Computed substitution analysis of a helical minibinder against a putative DNA-binding protein from Streptomyces

The target was a putative DNA-binding protein from Streptomyces, and the sequence used may represent one domain of it. Structures and the direction of every binding change were computed, not measured.

Target sequence: MYVQIAEHIADQIRAGSLPVGARLASEPDLAAHYGVGINTLRRAIRELRERGVADTVPAKGTYVIAMPESSTGG

The site lay on strand residues D55, T56, V57, K60, Y63 and V64 of the target, together with loop residues P19 to R23, P58 and I65 to M67. It was chemically mixed. D55 offered negative charge, K60 and R23 offered positive charge, Y63 presented an aromatic ring with a hydroxyl, and V20, V57, I65, A66 and M67 formed nonpolar surface.

The binder was an 87-residue minibinder that met this site with its first and third helices.

Starting design: SPSSAANPPLNPAEEERAFRALVRLLYEMRQAFKKLRRGEISPGEFRRRLRDIRRRAKRALPGAPDMMRVFEKTLRYFEREFRKILQ

Backbone model:
């Protein structure tokens, strides 16, 4: 579940609807949007951070910091 | 204000000012790159804007390591993309 959420967010970044430098919606709002618990959503965000796509300023939000890598073929 | 032992935080007013600066600088970075891709500014103008953005961050973000980290990672991304455009 959290992997699919992370990929959906990554797809939005690739498509440009979430540009690099933009802030993601809050964790509670994202959890509600995807219909999952907060811990599942946080795990999805952690996945994006580990991939170098997002980074978090505590109490201020999570920011898109790079374009996700496409697969080897794009 | 409560602080970590390694790097004491800014007071709340300083933190808010740093955060507002971060938000503005990230926006300016994104807009400058968009304009570069659309041919609305030259590569030289883009480089000048990034230099100015970096200078302003160095004044605004000391004492806010999480904000500086987000700024630097984002700046590094746009610098890489700029380098690709020059090739």
């Amino acid at each position: 579940m959290y992997v699919q959420i992370a990929e959906h967010i990554a797809d939005q970044i690739r498509a440009g609807s979430l540009p690099v430098g933009a802030r993601l919606a809050s964790e509670p709002d994202l959890a509600a949007h995807y219909g999952v618990g907060i811990n599942t959503l946080r795990r999805a965000i952690r996945e994006l951070r580990e991939r170098g796509v997002a980074d978090t300023v505590p109490a201020k939000g999570t920011y898109v910091i790079a374009m996700p890598e496409s697969s080897t073929g794009g | 204000s409560p602080s970590s032992a390694a790097n004491p935080p800014l007071n709340p007013a300083e933190e808010e000012r740093a955060f507002r600066a971060l938000v503005r600088l990230l926006y300016e970075m994104r807009q400058a790159f968009k304009k570069l891709r659309r041919g609305e500014i030259s590569p030289g103008e883009f480089r000048r804007r990034l230099r100015d953005i970096r200078r302003r961050a160095k004044r605004a973000l000391p004492g806010a390591p999480d904000m500086m980290r987000v700024f630097e990672k984002t700046l590094r991304y746009f610098e890489r993309e700029f380098r690709k455009i020059l090739q």

In the starting model, binder residues E16, F19, L26 and R30 on helix 1 faced the target's K60, Y63 and P19. On helix 3, binder R69 and K73 paired with the target's D55, V70 sat against D55, V57 and Y63, and D66 and M67 covered V57. Binder Y77 and F78 lay over V20, with Y77 also reaching A66 and M67. Each variant below was compared with the working design, meaning the best design at that point.

The F to Y variant at position 78, set against the starting design, was predicted to be a stronger binder of the target. F78, on helix 3, had rested on the target's V20. Y78 kept that packing and added a side-chain hydrogen bond to the backbone of V20. The extra polar contact, made without loss of the ring, was a plausible reason for the gain. This substitution entered the working design.

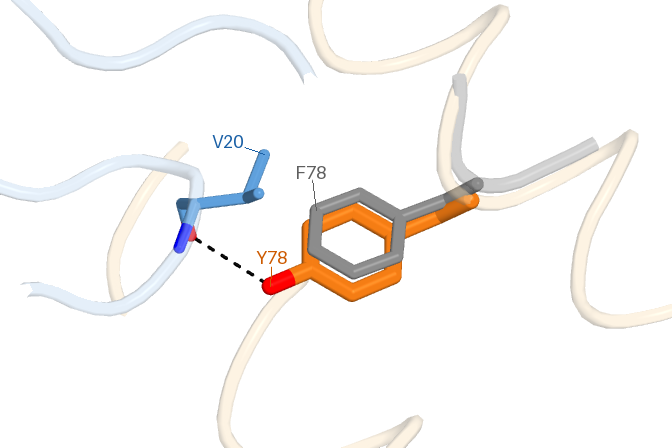
Close-up of F78Y, with the old side chain in gray, the new one in orange and target residue V20 in blue. The close-ups each come from a single predicted structure, whose polar contacts are dashed; the text counts only contacts that most of the models share.

Y to N at position 77 was modelled as making the binder less sticky toward the target. Y77, one position before Y78 on helix 3, had covered the target's V20, A66 and M67. N77 still touched V20 and A66, but exchanged its packing against M67 for a side-chain hydrogen bond to that residue's backbone. The smaller, polar side chain probably gave up more nonpolar contact than the new bond repaid. Y77 was retained.

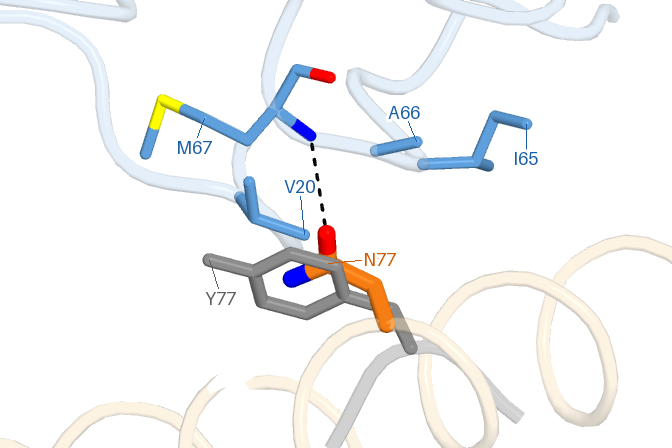
Close-up of Y77N, with target residues V20, I65, A66 and M67.

On the matter of E to Q at position 15 combined with R to E at position 69, predicted binding suffered badly. On helix 1, E15 had lain against the target's K60, and Q15 held no steady contact. On helix 3, R69 had formed a salt bridge with the target's D55 and a hydrogen bond to the backbone of T56, whereas E69 placed a second negative charge near D55. Binder D66 also lost its contact with V57. Charge repulsion at D55 was a likely contributor, but the pair was not separated. Neither substitution was kept.

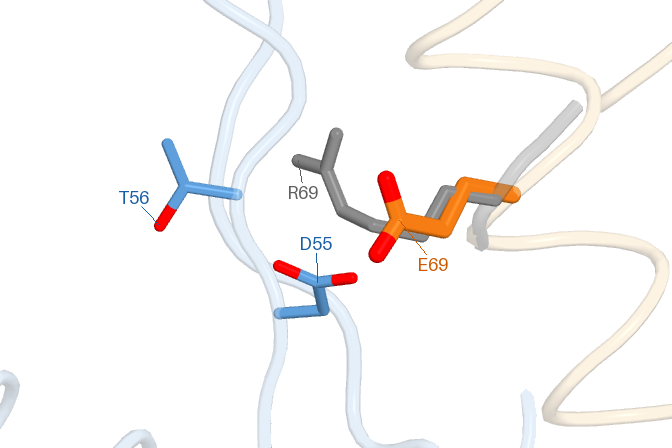
Close-up of R69E, with target residues D55 and T56.

The change of K to E at position 73 was predicted to be strongly destabilizing for binding. K73, on helix 3, had made a salt bridge with the target's D55 while packing on I65. E73 still packed on I65 but lost the salt bridge. Reversing the charge beside an acidic residue offered a straightforward explanation. The working design kept K73.

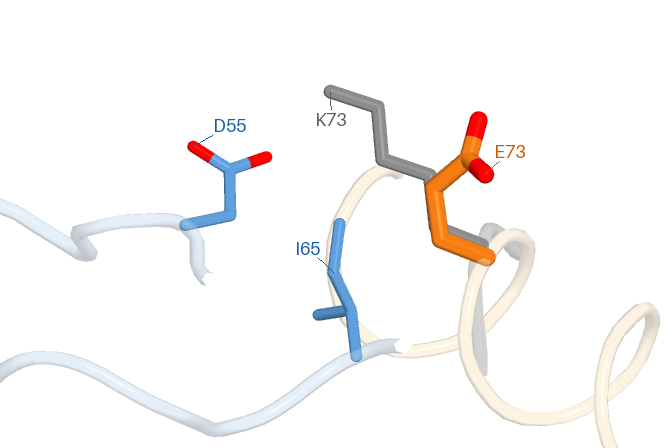
Close-up of K73E, with target residues D55 and I65.

The variant carrying V to L at position 23 and M to L at position 67, set against the working design, was predicted to be a much weaker binder of the target. On helix 1, V23 had only grazed the target's Y63, and L23 settled against it more fully. On helix 3, L67 covered V57 as M67 had. Nearby, binder F19 lost its contact with Y63. The larger side chain at position 23 may have displaced F19, but the modest contact changes did not clearly account for so large a drop, nor could it be assigned to either substitution. Both were dropped.

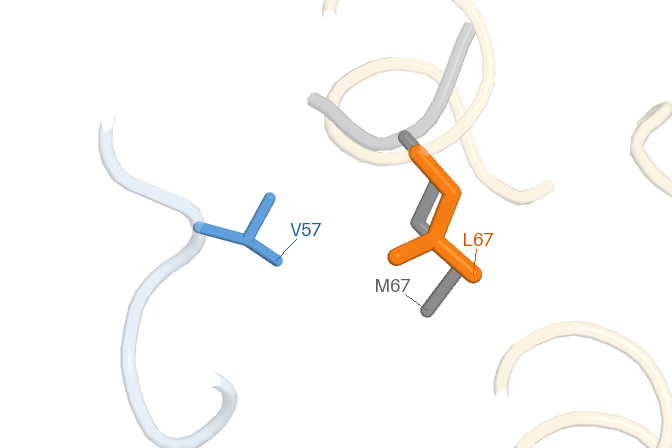
Close-up of M67L, with target residue V57.

Y to L at position 77 was modelled as making the binder far less sticky toward the target. Y77 had spanned the target's V20, A66 and M67. The model of the L77 variant did not place the binder reliably, so its contacts could not be interpreted. L is nonpolar but lacks the aromatic ring and hydroxyl of Y, and that loss may have mattered. Y77 stayed in place.

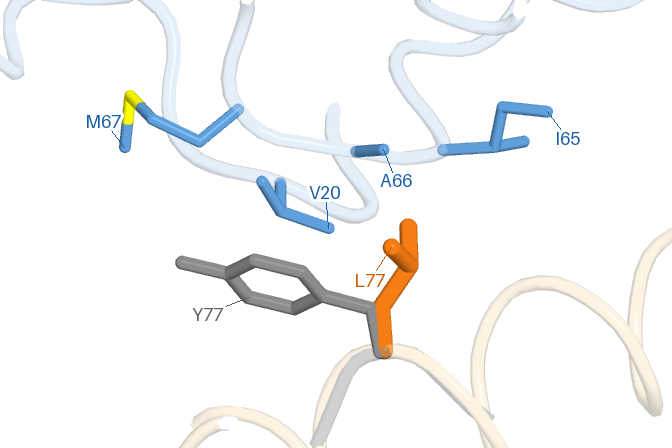
Close-up of Y77L, with the variant laid onto the earlier design's pose and target residues V20, I65, A66 and M67 drawn.

On the matter of V to A at position 70 combined with K to R at position 73, predicted binding again suffered badly. Both positions were on helix 3. V70 had packed against the target's D55, V57 and Y63, while K73 had paired with D55 and touched I65. No dependable placement was obtained for the variant. A is smaller than V, whereas R preserves the positive charge of K, so lost nonpolar bulk was one possible cause, though the effects could not be separated. The working design was unchanged.

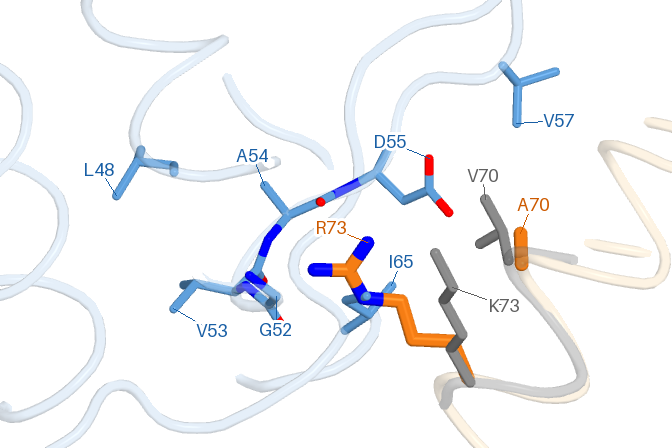
Close-up of V70A and K73R, with the variant laid onto the earlier design's pose and target residues L48, G52, V53, A54, D55, V57 and I65 drawn.

The change of F to H at position 19 was predicted to be stabilizing for binding. F19, on helix 1, had packed on the target's K60 and Y63. H19 kept the contact with K60 and met Y63 through a hydrogen bond instead. Binder L22 also gained packing on Y63, and L26 gained packing on G21. The smaller, more polar ring may have suited this edge of the site, although the neighboring gains could have contributed as much. H19 was carried forward.

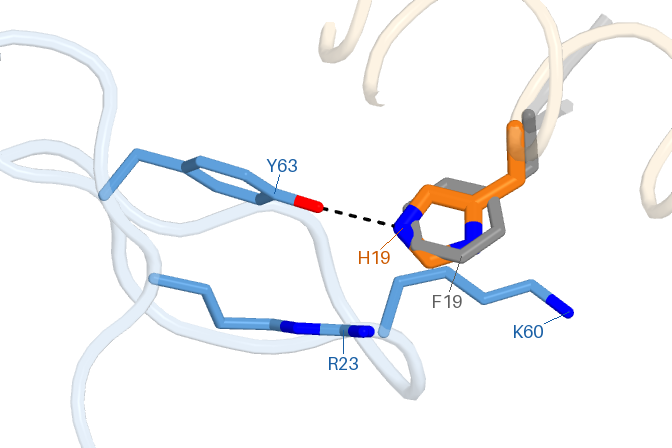
Close-up of F19H, with target residues R23, K60 and Y63.

The variant carrying R to L at position 69 and Y to L at position 77, set against the working design, was predicted to be a much weaker binder of the target. R69 had bonded to the target's D55 and the backbone of T56, and Y77 had covered V20, A66 and M67. The altered model gave no trustworthy contacts. L69 could not supply the positive charge that D55 had faced, but Y77L had already been strongly unfavorable alone, so the share due to position 69 remained unknown. Neither substitution was adopted.

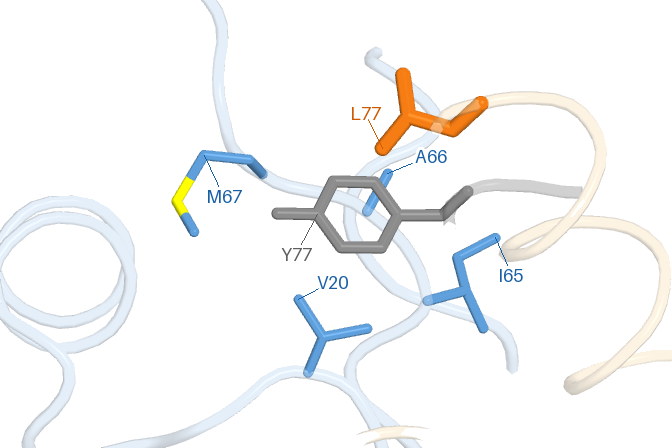
Close-up of Y77L, with target residues V20, I65, A66 and M67.

L to F at position 22 together with V to E at position 23 was modelled as making the binder stickier toward the target. Both positions were on helix 1. L22 had packed on the target's Y63, and F22 reached V57 as well. V23 had made only slight contact with Y63, whereas E23 formed a salt bridge with the target's R23, a hydrogen bond to Y63 and packing against the same residue. Binder E16 lost its salt bridge with K60. Added aromatic surface and a new charge pair were both plausible sources of the gain, which the pair did not divide. Both substitutions joined the working design.

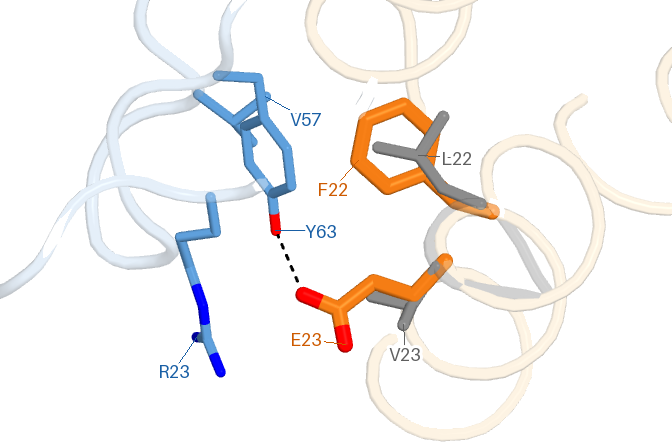
Close-up of L22F and V23E, with target residues R23, V57 and Y63.

On the matter of M to H at position 67 combined with Y to S at position 77, predicted binding was essentially unaffected. M67 had packed on the target's V57 and K60, and H67 kept only V57. Y77 had covered V20, A66 and M67, and S77 kept only A66. Binder E15, H19 and E23 lost their contacts with K60, Y63 and R23 respectively. In exchange, binder E16 regained its salt bridge with K60, and binder E81 packed on the target's M67. These gains may have offset the losses. The working design stood.

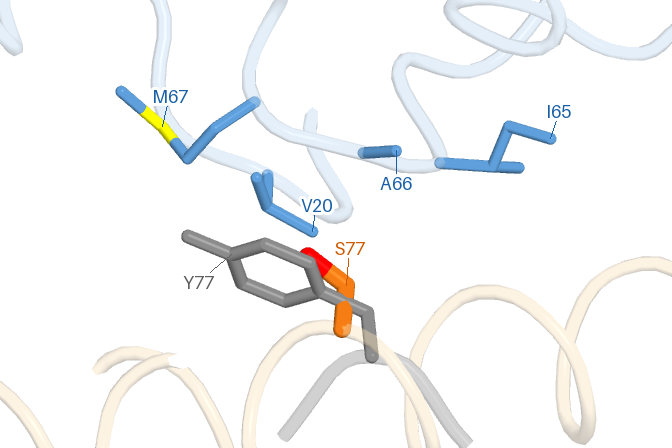
Close-up of Y77S, with target residues V20, I65, A66 and M67.

The change of M to H at position 67, made alone, was predicted to be neutral for binding. H67 retained packing on the target's V57 but not on K60. The hydrogen bond from binder H19 to Y63 and the salt bridge from binder E23 to R23 were also absent. These losses did not explain the unchanged prediction, although the kept contact with V57 may have been the important one here. M67 was retained.

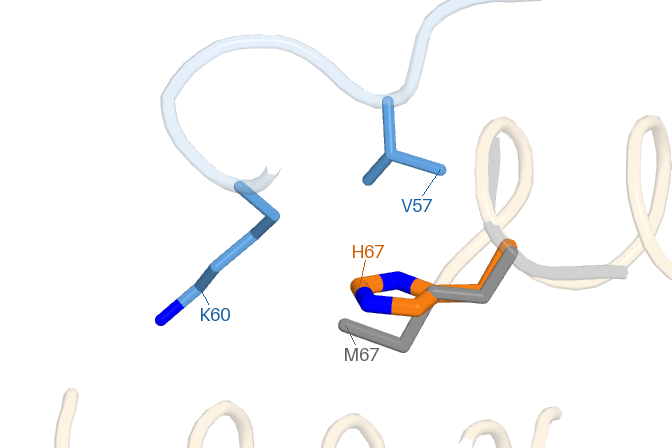
Close-up of M67H, with target residues V57 and K60.

The L to F variant at position 26, set against the working design, was predicted to be a much weaker binder of the target. Position 26, on helix 1, packed on the target's G21 and Y63 before and after the substitution. Elsewhere, binder V70 lost its packing on Y63, while binder T74 gained contact with I65. The bulkier ring may have crowded V70 away from Y63. L26 was kept.

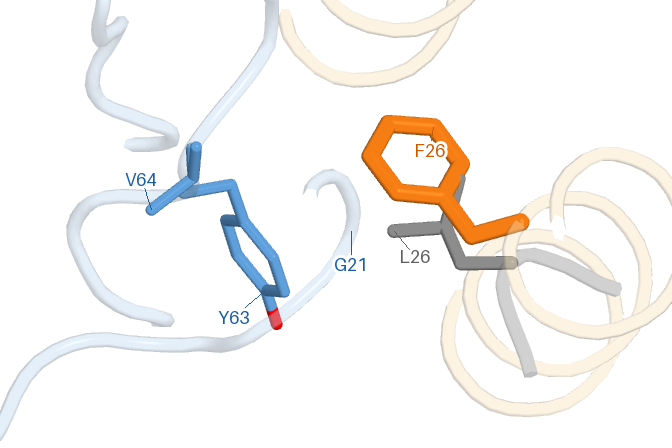
Close-up of L26F, with target residues G21, Y63 and V64.

E to D at position 15 with H to P at position 19 was modelled as making the binder less sticky toward the target. E15 had packed on the target's K60, and the shorter D15 made no lasting contact. H19 had touched K60 and hydrogen-bonded to Y63, and P19 kept only the former. P is also poorly suited to the interior of a helix, which may have contributed, but the two effects were not isolated. The earlier residues remained.

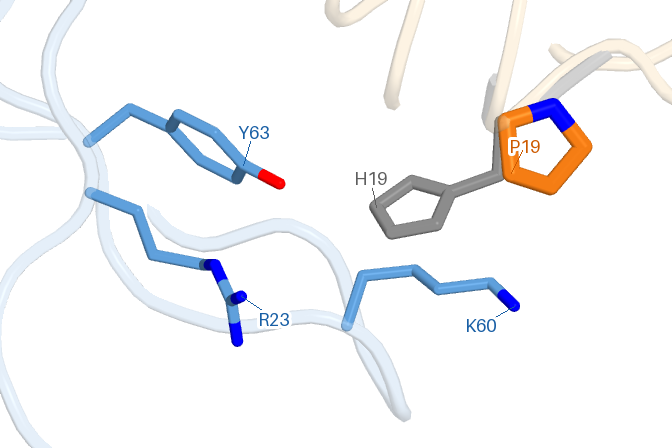
Close-up of H19P, with target residues R23, K60 and Y63.

On the matter of H to F at position 19 combined with Y to F at position 78, predicted binding was essentially unaffected. Both residues reverted to those of the starting design. F19 packed on the target's K60 without the hydrogen bond to Y63, and F78 packed on V20 without the hydrogen bond to its backbone. Their earlier benefits may therefore have depended on the surrounding sequence. The contacts did not show why the losses cost so little. H19 and Y78 were left in place.

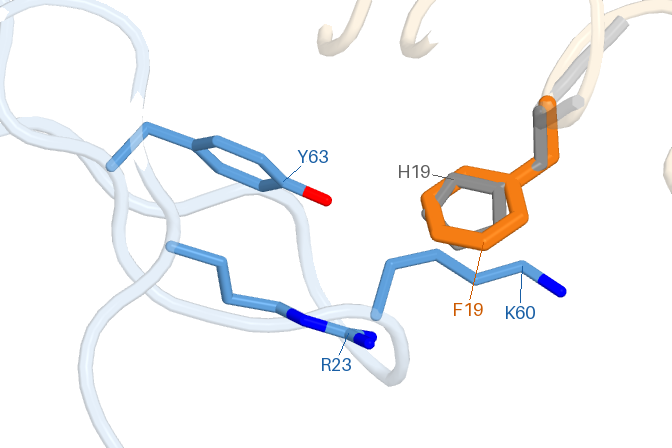
Close-up of H19F, with target residues R23, K60 and Y63.

The change of E to F at position 23 with R to Y at position 69 was predicted to be strongly destabilizing for binding. E23 had paired with the target's R23 and bonded to Y63, while F23 only packed on them. R69 had paired with D55 and bonded to the backbone of T56, while Y69 only packed on D55. Binder K73 also lost its salt bridge with D55. Loss of charge pairing was a reasonable joint explanation, without singling out either position. Both charged residues were retained.

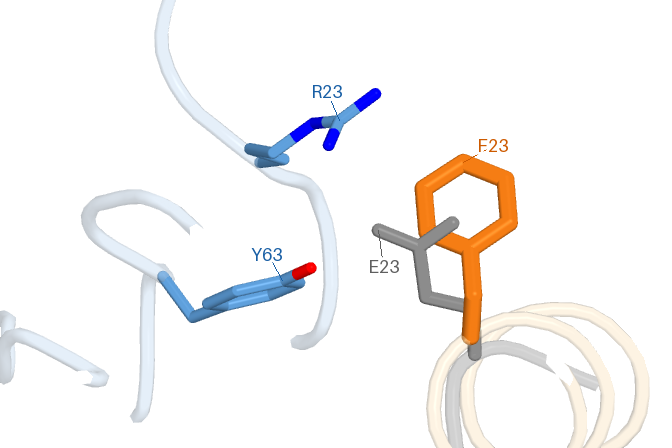
Close-up of E23F, with target residues R23 and Y63.

The D to N variant at position 66, set against the working design, was predicted to be an equivalent binder of the target. On helix 3, D66 and N66 alike packed on the target's V57 and P58, while binder E16 regained its salt bridge with K60. The similar size of the two side chains fitted the small effect and suggested that negative charge was not essential here. D66 was kept.

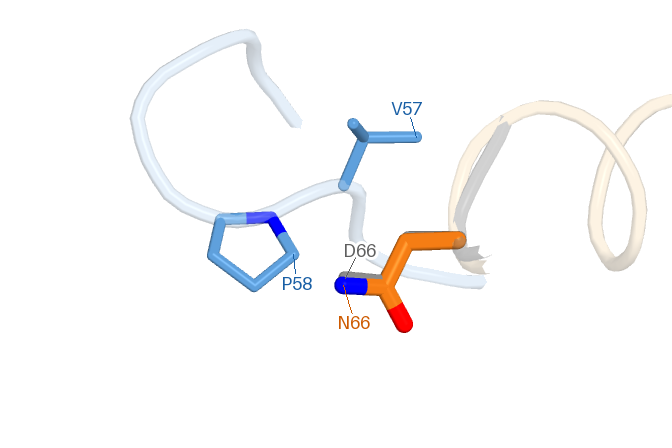
Close-up of D66N, with target residues V57 and P58.

F to Y at position 22 was modelled as making the binder far less sticky toward the target. F22 had packed on the target's V57 and Y63, whereas Y22 touched only Y63. Binder M67 also lost its contact with V57. The added hydroxyl probably suited this nonpolar patch poorly. F22 was retained.

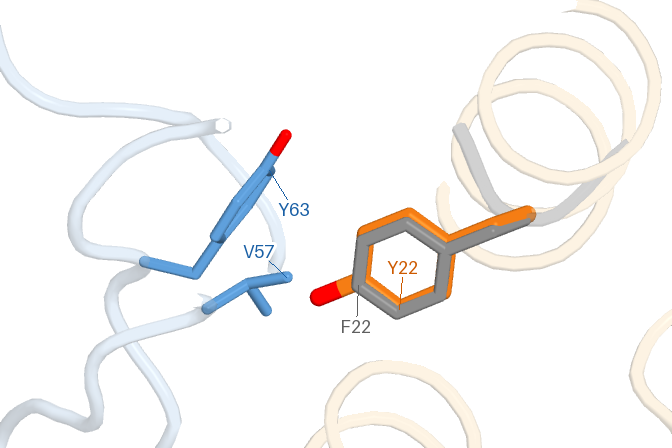
Close-up of F22Y, with target residues V57 and Y63.

The best design overall was therefore the starting sequence with F19H, L22F, V23E and F78Y, and it was predicted to bind far better than the start.

Final design: SPSSAANPPLNPAEEERAHRAFERLLYEMRQAFKKLRRGEISPGEFRRRLRDIRRRAKRALPGAPDMMRVFEKTLRYYEREFRKILQ

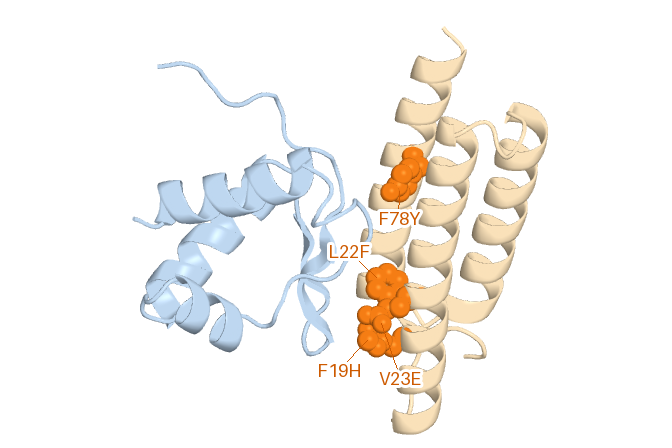
The whole final complex, with the target in pale blue, the binder in pale orange and the side chains that differ from the start shown as orange spheres.

Taken together, the predictions favored a binder that placed positive charge against the target's D55 and nonpolar surface over V57 and Y63. At position 73, K was strongly preferred to E, so negative charge was best avoided there. R69 belonged to the same charged cluster, and every variant that replaced it fell sharply, though always alongside another substitution. V70 linked this cluster to V57 and Y63. Its replacement by A was tested only with K73R, so the need for V bulk remained probable rather than established.

On helix 1, the predictions favored F over Y at position 22, where a purely nonpolar ring covered V57, and L over F at position 26, where added size was unfavorable. E23 offered a negative partner for the target's R23, but its value was never isolated. H19 improved the design when introduced, yet returning it to F together with Y78F cost nothing later, so that preference was conditional. P19 was seen only in a weaker double variant.

At the loop end of the site, Y78 could bond to the backbone of V20, but its advantage was equally dependent on context. Y77 was preferred to N and strongly preferred to L, although S was tolerated alongside M67H, so an aromatic residue was favored rather than strictly required. Positions 66 and 67 were more permissive: N matched D at position 66, and H matched M at position 67, in each case with contact to V57 preserved.